# Editing an antibody Fv against a Chloroflexota nucleotidyltransferase domain-containing protein

Target sequence: MQSDASAMISEAKHAILEKAGKHVRLLVLYGSEARREATPESDIDLLVVLDVRDASAEQLMEDAVYDVMWKHGFPRLVSLCFMTAGDFQRQSQRGYSFVRNVEEEGIVLWQAA

Starting Fv: VH: QVQLQQWGAGLLKPSETLSLTCAVYGVSHRKSTVYWIRQPPGKGLEWIGEIIGDVATEYNPSLKSRVTISVDTSKNQFSLKLSSVTAADTAVYYCARKKRRLTGLSVTVDEIWGQGTMVTVSS VL: DIQMTQSPSSLSASVGDRVTITCRASQSISKYLNWYQQKPGKAPKLLIYAASTLQSGVPSRFSGSGSGTDFTLTISSLQPEDFATYYCQQTKVIPYTFGQGTKLEIK

The predicted pose of the binder on its target:
């Protein structure tokens, strides 16, 4: 549902940033939602670009996003993908398809200063 | 050449719904955040809310029960609706467009504004 | 809500002067702060985002600094077109609140 997805995306963004914003360089919506090809059953795909991988911070973000899904009754799943800034930059320079698609189709939800 | 035009009714009676439109020309709305700001005569600025592409909306909590920001993707037109207006809603209303372009980790930001629409709520 | 307090509320200066305007947040906003210029009857114009990054097309005499709670906008050599009202805005936490403004006038 369009209004549920919009609310969930906004709430997920804020939950991620509240729990681990100091670690996050970039937050991007990608995949079928970003392409306007999503079905009611499609995941909402978020890319979280971090300075470094940190299992504790990543778990906090996963838990916070899970709570957002729970609040809404799981109309859609929100799926997080984590990358380091270094890996994102390297793959961008090399033109790898995932990062190229994120650059072309992705919607930047938040960026670090 | 990106241009931002806004329009809508400028004179309302109490309890009516304010309805303004802002057109974003020259770029896809997917890469744009459109936000609304108001300024009562002689006073400062208040952020009303924003829509990120066509995928997320965020509202000032003080207005959230009365405000809707939306986009007509076929026309690249963004709308602000504010229900149940009172004299306290009298202000100049501005739309602004923030464009983010991602290349690697670099995100360039470009921001342009509409000309403003004076909305007066009569007593 | 995060309160944004600007100082001074108004300022008189002459062409060529160096001008500083400060903005203080009621809690840390890291570097998530914008500076805007507004002339009478006109829409605000973004000068600086992320505390110190100059928006495209803005003259280099404008600069911003600060992090956390204390921020400064500096105009290194005031020009006639710089007389306006200046606003800071925090962009960390909704609602994205503005300072009350600083009116910069000709002396």
């Amino acid at each position: 549902m369009q209004s549920d997805a919009s609310a969930m995306i906004s709430e997920a963004k804020h939950a991620i940033l509240e729990k681990a914003g100091k670690h996050v360089r970039l937050l991007v919506l990608y995949g079928s939602e970003a392409r306007r090809e999503a079905t009611p059953e499609s995941d909402i795909d978020l890319l979280v670009v971090l300075d470094v991988r940190d299992a504790s911070a990543e778990q906090l973000m996963e838990d916070a996003v899970y709570d957002v899904m729970w609040k809404h009754g799981f109309p859609r799943l929100v799926s997080l993908c984590f990358m380091t800034a270094g890996d994102f930059q390297r793959q961008s320079q090399r033109g790898y398809s995932f990062v190229r698609n994120v650059e072309e189709e992705g919607i930047v939800l938040w960026q670090a200063a | 050449q990106v241009q931002l035009q806004q329009w809508g009714a400028g004179l309302l009676k109490p309890s009516e719904t304010l309805s303004l439109t802002c057109a974003v020309y020259g770029v896809s709305h997917r890469k744009s955040t459109v936000y609304w700001i108001r300024q009562p005569p002689g006073k400062g600025l208040e952020w009303i809310g924003e829509i990120i592409g066509d995928v997320a909306t965020e509202y000032n909590p003080s207005l959230k029960s009365r405000v809707t920001i939306s986009v007509d993707t076929s026309k690249n037109q963004f709308s602000l609706k504010l229900s149940s207006v009172t004299a306290a809603d009298t202000a100049v209303y501005y739309c602004a467009r923030k464009k983010r372009r991602l290349t690697g980790l670099s995100v360039t930001v470009d921001e342009i504004w509409g000309q403003g629409t004076m909305v007066t709520v009569s007593s | 809500d995060i309160q944004m307090t600007q100082s001074p509320s108004s300022l008189s200066a002459s062409v060529g002067d160096r001008v500083t305007i400060t903005c203080r947040a009621s809690q840390s906003i890291s570097k998530y702060l914008n500076w805007y210029q507004q002339k009478p009857g006109k829409a605000p114009k973004l000068l600086i985002y992320a505390a110190s990054t100059l928006q495209s097309g803005v003259p280099s005499r404008f600069s911003g600094s600060g992090s956390g709670t204390d921020f400064t906008l500096t105009i290194s050599s005031l020009q006639p077109e710089d007389f306006a009202t200046y606003y800071c805005q925090q962009t960390k936490v909704i609602p994205y609140t503005f300072g009350q403004g600083t009116k910069l006038e000709i002396k």

The site combined helical residues, including Ile9, Lys13, His14 and Phe88, with strand residues such as Leu26 and Ile107 through Gln111, and the loop residue Arg36. VH made most of the starting contacts, while VL met the target's C-terminus. Binder residues are labelled VH or VL and numbered sequentially along each chain, without an antibody numbering scheme.

All structures and binding outcomes here were computed, and none was measured. Each variant was built on, and compared with, the current lead, the best design up to that point.

## VH R30F

VH R30F left predicted binding about the same. In CDR-H1, VH Arg30 had hydrogen-bonded to the backbone of target Ala34 but also lay against the like-charged Arg36. Phenylalanine made no lasting contact, so losing the bond may have been offset by relieving repulsion. The edit was not kept.

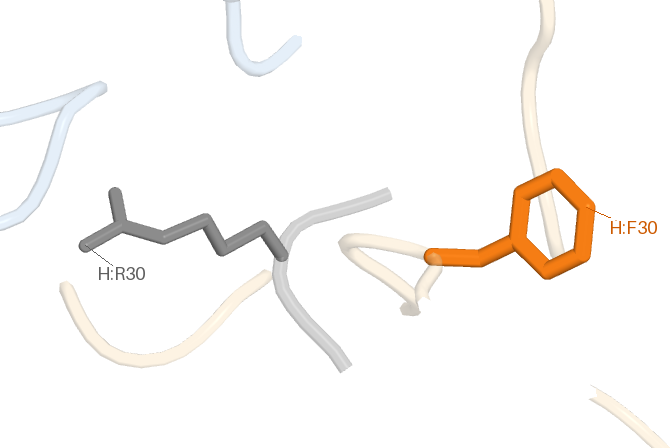
VH R30F with the old binder laid onto the new pose, the old side chain gray and the new one orange; target residues, blue in these close-ups, are too distant to be drawn. Throughout, dashed lines are the polar contacts of just the one model drawn; some don't hold up in repeat predictions, and the text doesn't count them.

## VH I52K + L105K + V109I

With VH I52K + L105K + V109I, the modelled interface deteriorated sharply, and the Fv could not be placed reliably. VH Leu105 had rested on target Ala85, Phe88 and Gln89, while VH Ile52 skimmed Lys13 and the Ile107–Leu109 strand, and VH Val109 grazed Gln111. Lysines facing largely nonpolar surfaces were plausible culprits, though no edit was isolated. All were discarded.

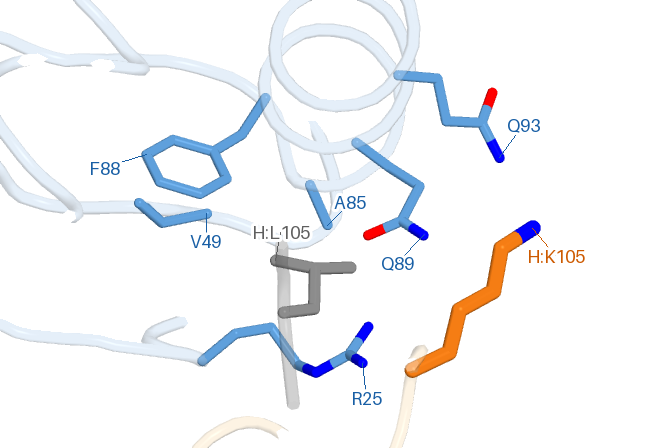
VH L105K laid onto the earlier design's pose, with target Arg25, Ala85, Phe88 and Gln89.

## VH A56I

VH A56I was predicted to bind more tightly and became the current lead. Alanine at this CDR-H2 position had touched only target Ile9, whereas isoleucine also reached Ser10 and Leu109. The larger hydrocarbon side chain probably filled space between helix and strand, outweighing the loss of VH Val55's contact with Ile107 and VH Glu58's packing against His14.

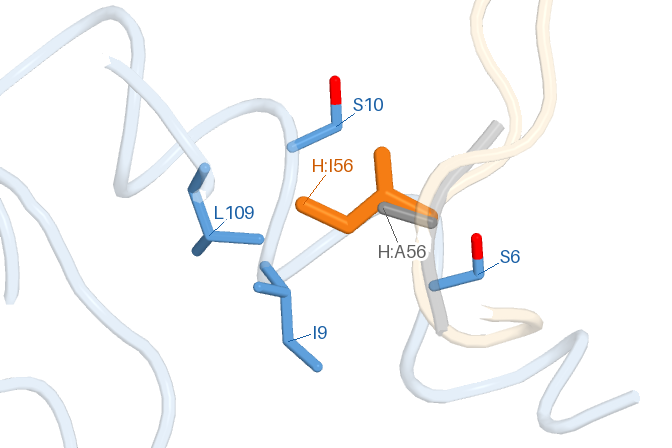
VH A56I with target Ser6, Ile9, Ser10 and Leu109.

## VH G104A

VH G104A scored below the current lead and was dropped. The backbone of VH Gly104, in CDR-H3, had hydrogen-bonded to target Ser92 and Glu103. Alanine kept only the Glu103 bond, and neighbouring VH Leu105 lost its backbone bond to Gln89. The added methyl group may have hindered a close-fitting turn.

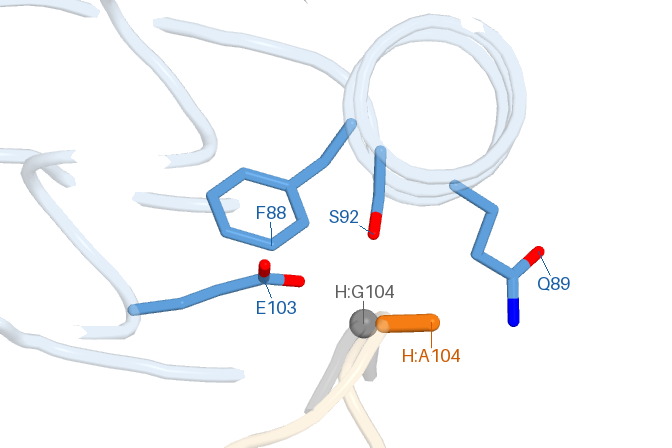
VH G104A with target Phe88, Gln89, Ser92 and Glu103.

## VL I94F

VL I94F was predicted to be tolerated, with no clear gain. Isoleucine in CDR-L3 had only brushed target His14, and phenylalanine settled against it. Aromatic rings can pair well with histidine, but this contact apparently added little, and the current lead stood.

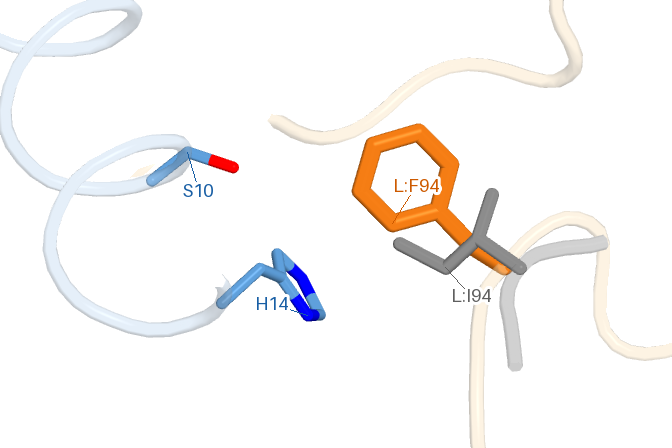
VL I94F with target Ser10 and His14.

## VH V55S + L102I + V107K

The combination VH V55S + L102I + V107K was predicted to bind far more weakly. VH Ser55 preserved a backbone bond to target Ser6 but lost valine's nonpolar contacts with Ile9 and Leu29. VH Ile102 kept leucine's partners, Leu26, Glu103 and Val108, and added Val102. VH Lys107 touched Ala113 in place of Gln111, which also lost its bond to VH Arg100. Reduced hydrophobic burial was a possible cause, but the effects could not be separated. None was retained.

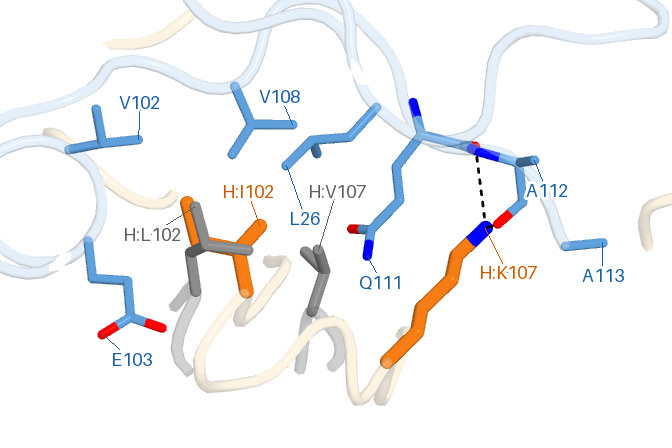
VH L102I and V107K with target Leu26, Val102, Glu103, Val108, Gln111 and Ala113.

## VH R30Y

The modelled interface was essentially unchanged by VH R30Y, which was not adopted. Tyrosine gave up arginine's contact with target Arg36 and hydrogen-bonded to the backbones of Ala34 and Glu105. Since phenylalanine had fared similarly without either bond, this position seemed to matter little.

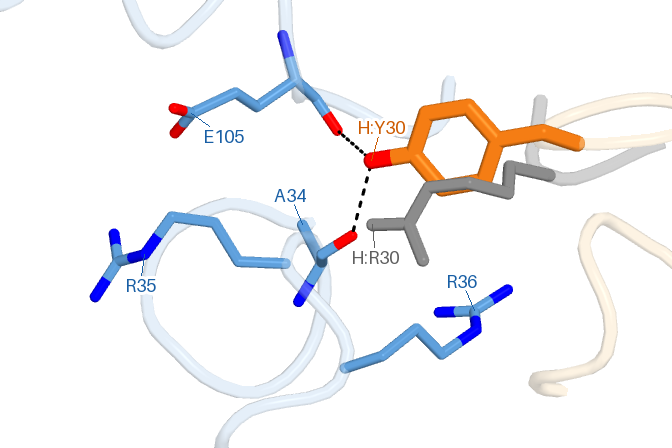
VH R30Y with target Ala34, Arg35, Arg36 and Glu105.

## VH D54Q + R100Y + L105D

VH D54Q + R100Y + L105D was predicted to be damaging and was set aside. At VH position 54, a salt bridge to target Arg36 became a neutral hydrogen bond. VH Tyr100 lay against Val108 and Gln111 but lacked arginine's bond to the latter. VH Asp105 gained a salt bridge to Arg25 while losing leucine's contact with Phe88 and its backbone bond to Gln89. The new charge pair apparently did not repay the combined losses.

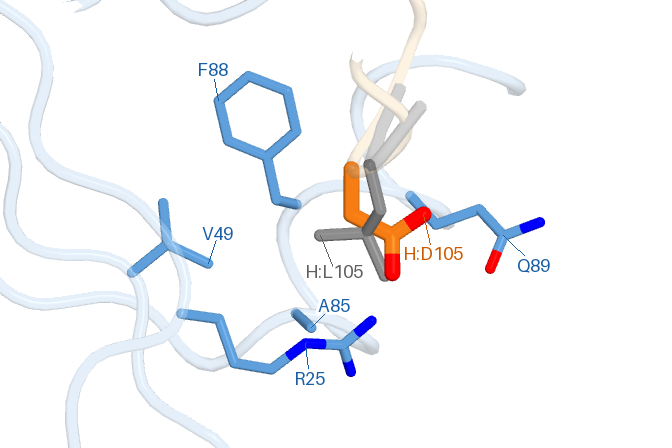
VH L105D with target Arg25, Ala85, Phe88 and Gln89.

## VH R101E + V109N + VL Y32N

The modelled interface improved with VH R101E + V109N + VL Y32N, and all three entered the current lead. VL Tyr32, in CDR-L1, had covered target Trp110, Ala112 and Ala113; asparagine touched Ala113 and hydrogen-bonded to its backbone. VH position 101 had no persistent contact before or after, and VH position 109 lost a faint one with Gln111. The new bond or the shift in charge might have helped, but no single edit could be credited.

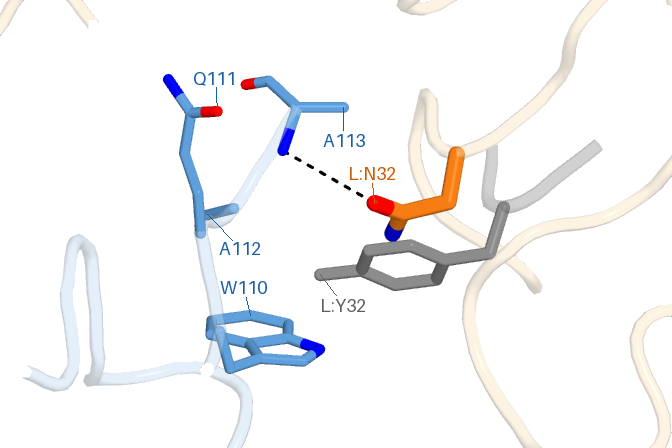
VL Y32N with target Trp110, Gln111, Ala112 and Ala113.

## VH I51L

VH I51L scored level with the current lead and was not carried forward. Isoleucine in CDR-H2 had just grazed target Met1, and leucine made no stable contact. The bond from VL Asn32 to Ala113 also disappeared without apparent cost, suggesting that it was dispensable.

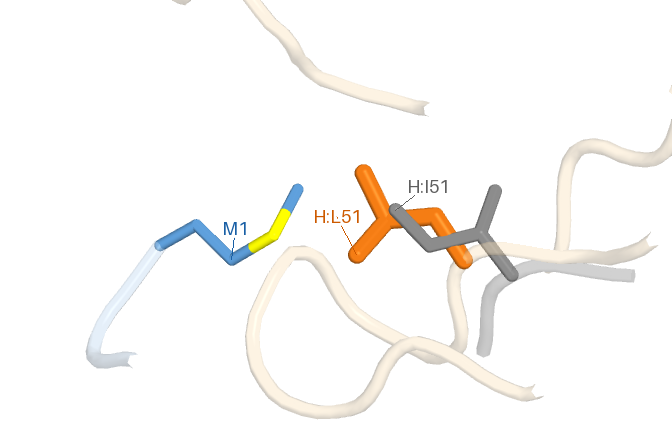
VH I51L with target Met1.

## VL K92L

VL K92L was predicted to be advantageous and became the current lead. Lysine in CDR-L3 had scarcely met target Trp110, whereas leucine nestled against it and formed a backbone hydrogen bond to it. A nonpolar side chain probably suited the broad indole ring better. Elsewhere, VH Glu50 gained a salt bridge to Lys13 and VH Thr57 regained a backbone bond to Ser6, although VH Glu58 left His14.

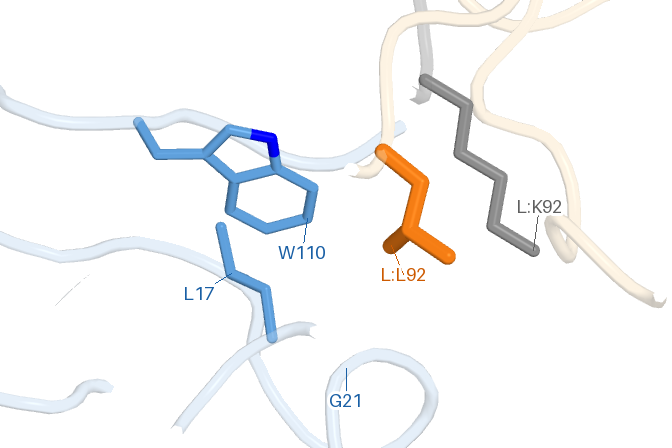
VL K92L with target Leu17, Gly21 and Trp110.

## VH D54N

VH D54N was predicted to bind more weakly, so aspartate stayed. Its salt bridge to target Arg36 gave way to a backbone hydrogen bond, and the bridge from VH Glu50 to Lys13 was also lost. Because asparagine is nearly the same size, the result pointed to the value of negative charge, consistent with the earlier combination containing VH D54Q.

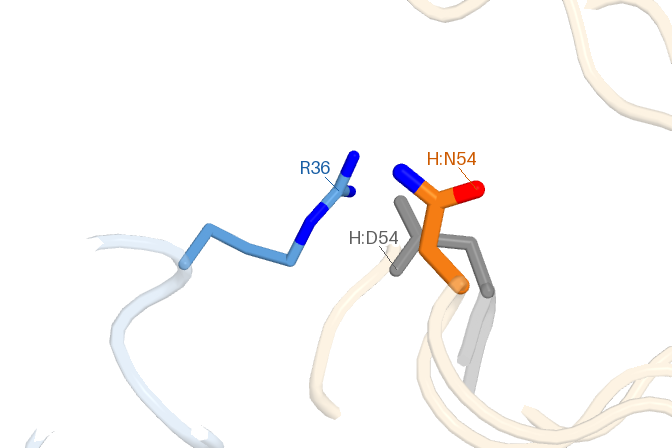
VH D54N with target Arg36.

## VL S30L

The modelled interface deteriorated with VL S30L, which was discarded. Leucine in CDR-L1 turned serine's glancing contact with target Lys22 into a fuller one. However, VH Arg30 lost its bond to Ala34, VH Glu50 its bridge to Lys13, and VH Ile52 its contact with Leu109. The local gain did not explain the result; a shift in the pose may have been responsible.

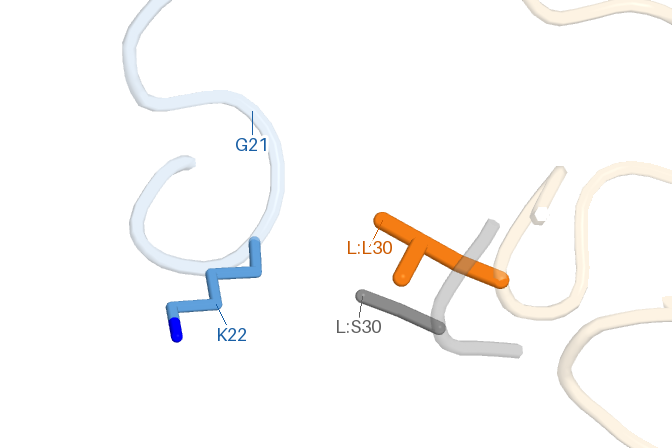
VL S30L with target Gly21 and Lys22.

## VH I56F

VH I56F scored below the current lead and was not kept. Phenylalanine retained isoleucine's contacts with target Ile9 and Ser10 and added Ser6 and Leu109. Yet backbone bonds from VH Thr57 to Ser6 and VH Leu105 to Gln89 vanished, as did VH Glu50's salt bridge. The ring was probably too bulky to fit without displacing other contacts.

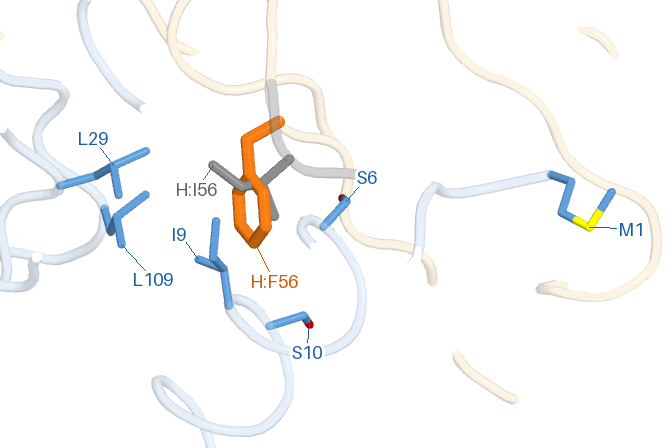
VH I56F with target Ser6, Ile9, Ser10, Leu29 and Leu109.

## VH E58A

VH E58A was predicted to be severely damaging, and glutamate was retained. In CDR-H2, VH Glu58 had formed a salt bridge with target Lys13 and a hydrogen bond with Ser10, lying against both. Alanine only skimmed Ser10, and VL Val93 lost contact with His14. Both the charge and the reach of glutamate appeared to matter along this helix.

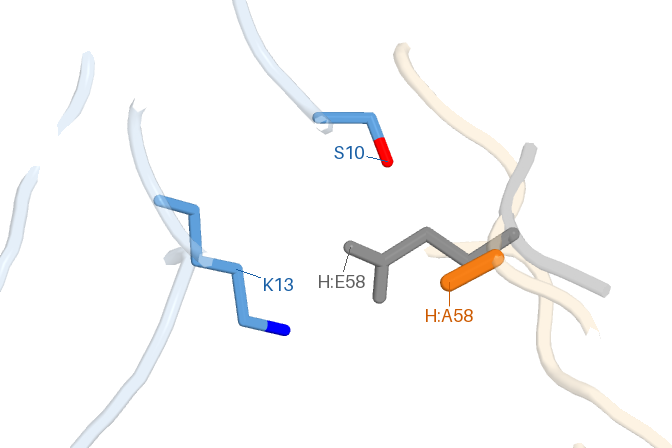
VH E58A with target Ser10 and Lys13.

## VH I56K

VH I56K scored far below the current lead and was dropped. Isoleucine had sat against target Ile9 and Ser10, but with lysine no trustworthy binding arrangement emerged. Burying a positive charge in a mostly nonpolar recess near Lys13 would probably be costly. Taken with alanine and phenylalanine, this suggested a preference for a medium-sized aliphatic residue.

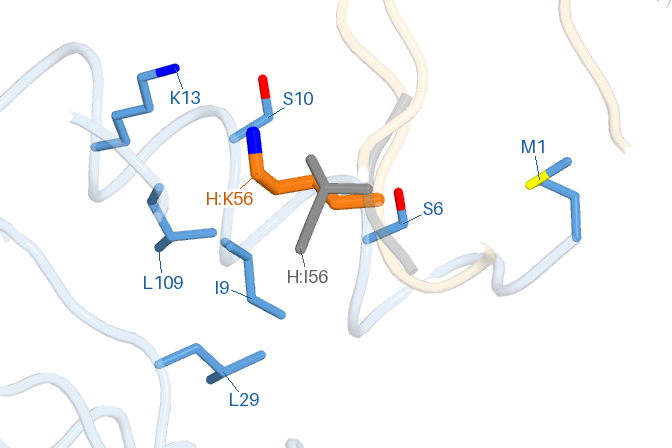
VH I56K with target Ile9, Ser10, Lys13, Leu29 and Leu109.

## VL L92I

VL L92I was predicted to bind more weakly, so leucine remained. Isoleucine lost the close contact and backbone bond with target Trp110, merely brushing it and Leu17. The bridge from VH Glu50 to Lys13 disappeared too. Since the two side chains are isomers, shape was the likely reason: isoleucine branches closer to the backbone and may fit the ring less well.

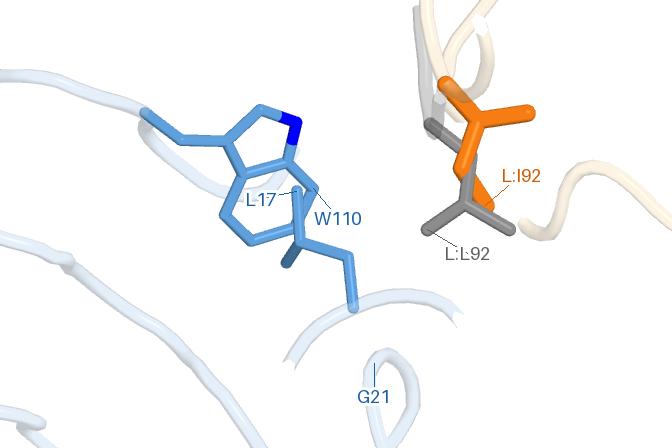
VL L92I with target Leu17, Gly21 and Trp110.

## The final design

The best design carried VH A56I + R101E + V109N and VL Y32N + K92L. It was predicted to bind far more tightly than the starting Fv, and its interface was modelled with confidence.

Final Fv: VH: QVQLQQWGAGLLKPSETLSLTCAVYGVSHRKSTVYWIRQPPGKGLEWIGEIIGDVITEYNPSLKSRVTISVDTSKNQFSLKLSSVTAADTAVYYCARKKRELTGLSVTNDEIWGQGTMVTVSS VL: DIQMTQSPSSLSASVGDRVTITCRASQSISKNLNWYQQKPGKAPKLLIYAASTLQSGVPSRFSGSGSGTDFTLTISSLQPEDFATYYCQQTLVIPYTFGQGTKLEIK

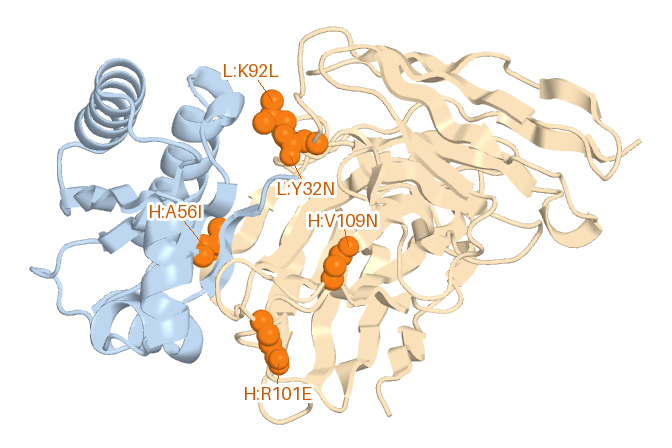
The whole final complex, with the target pale blue, the binder pale orange and side chains that differ from the start as orange spheres.

## What this target wants from a binder

The predictions favored nonpolar side chains of the right size and shape at two places: isoleucine at VH 56, against target Ile9 and Ser10, and leucine at VL 92, against Trp110. Alanine, phenylalanine and especially lysine scored lower at the first, as did lysine and isoleucine at the second.

They also favored acidic residues opposite the target's positive charges, above all VH Glu58 at Lys13, supported by VH Glu50, and VH Asp54 at Arg36. In CDR-H3, they favored glycine at VH 104, whose backbone bonded to Glu103. VH Val55, Leu102 and Leu105 supplied further nonpolar contacts, though they were changed only in combinations, so the case for keeping each was less certain.

The changes to avoid, by these predictions, were neutralizing VH Asp54 or Glu58, putting charge into nonpolar recesses, and adding bulk where the fit was already close. Extra contacts at VH 30, VL 30 and VL 94 brought no predicted gain.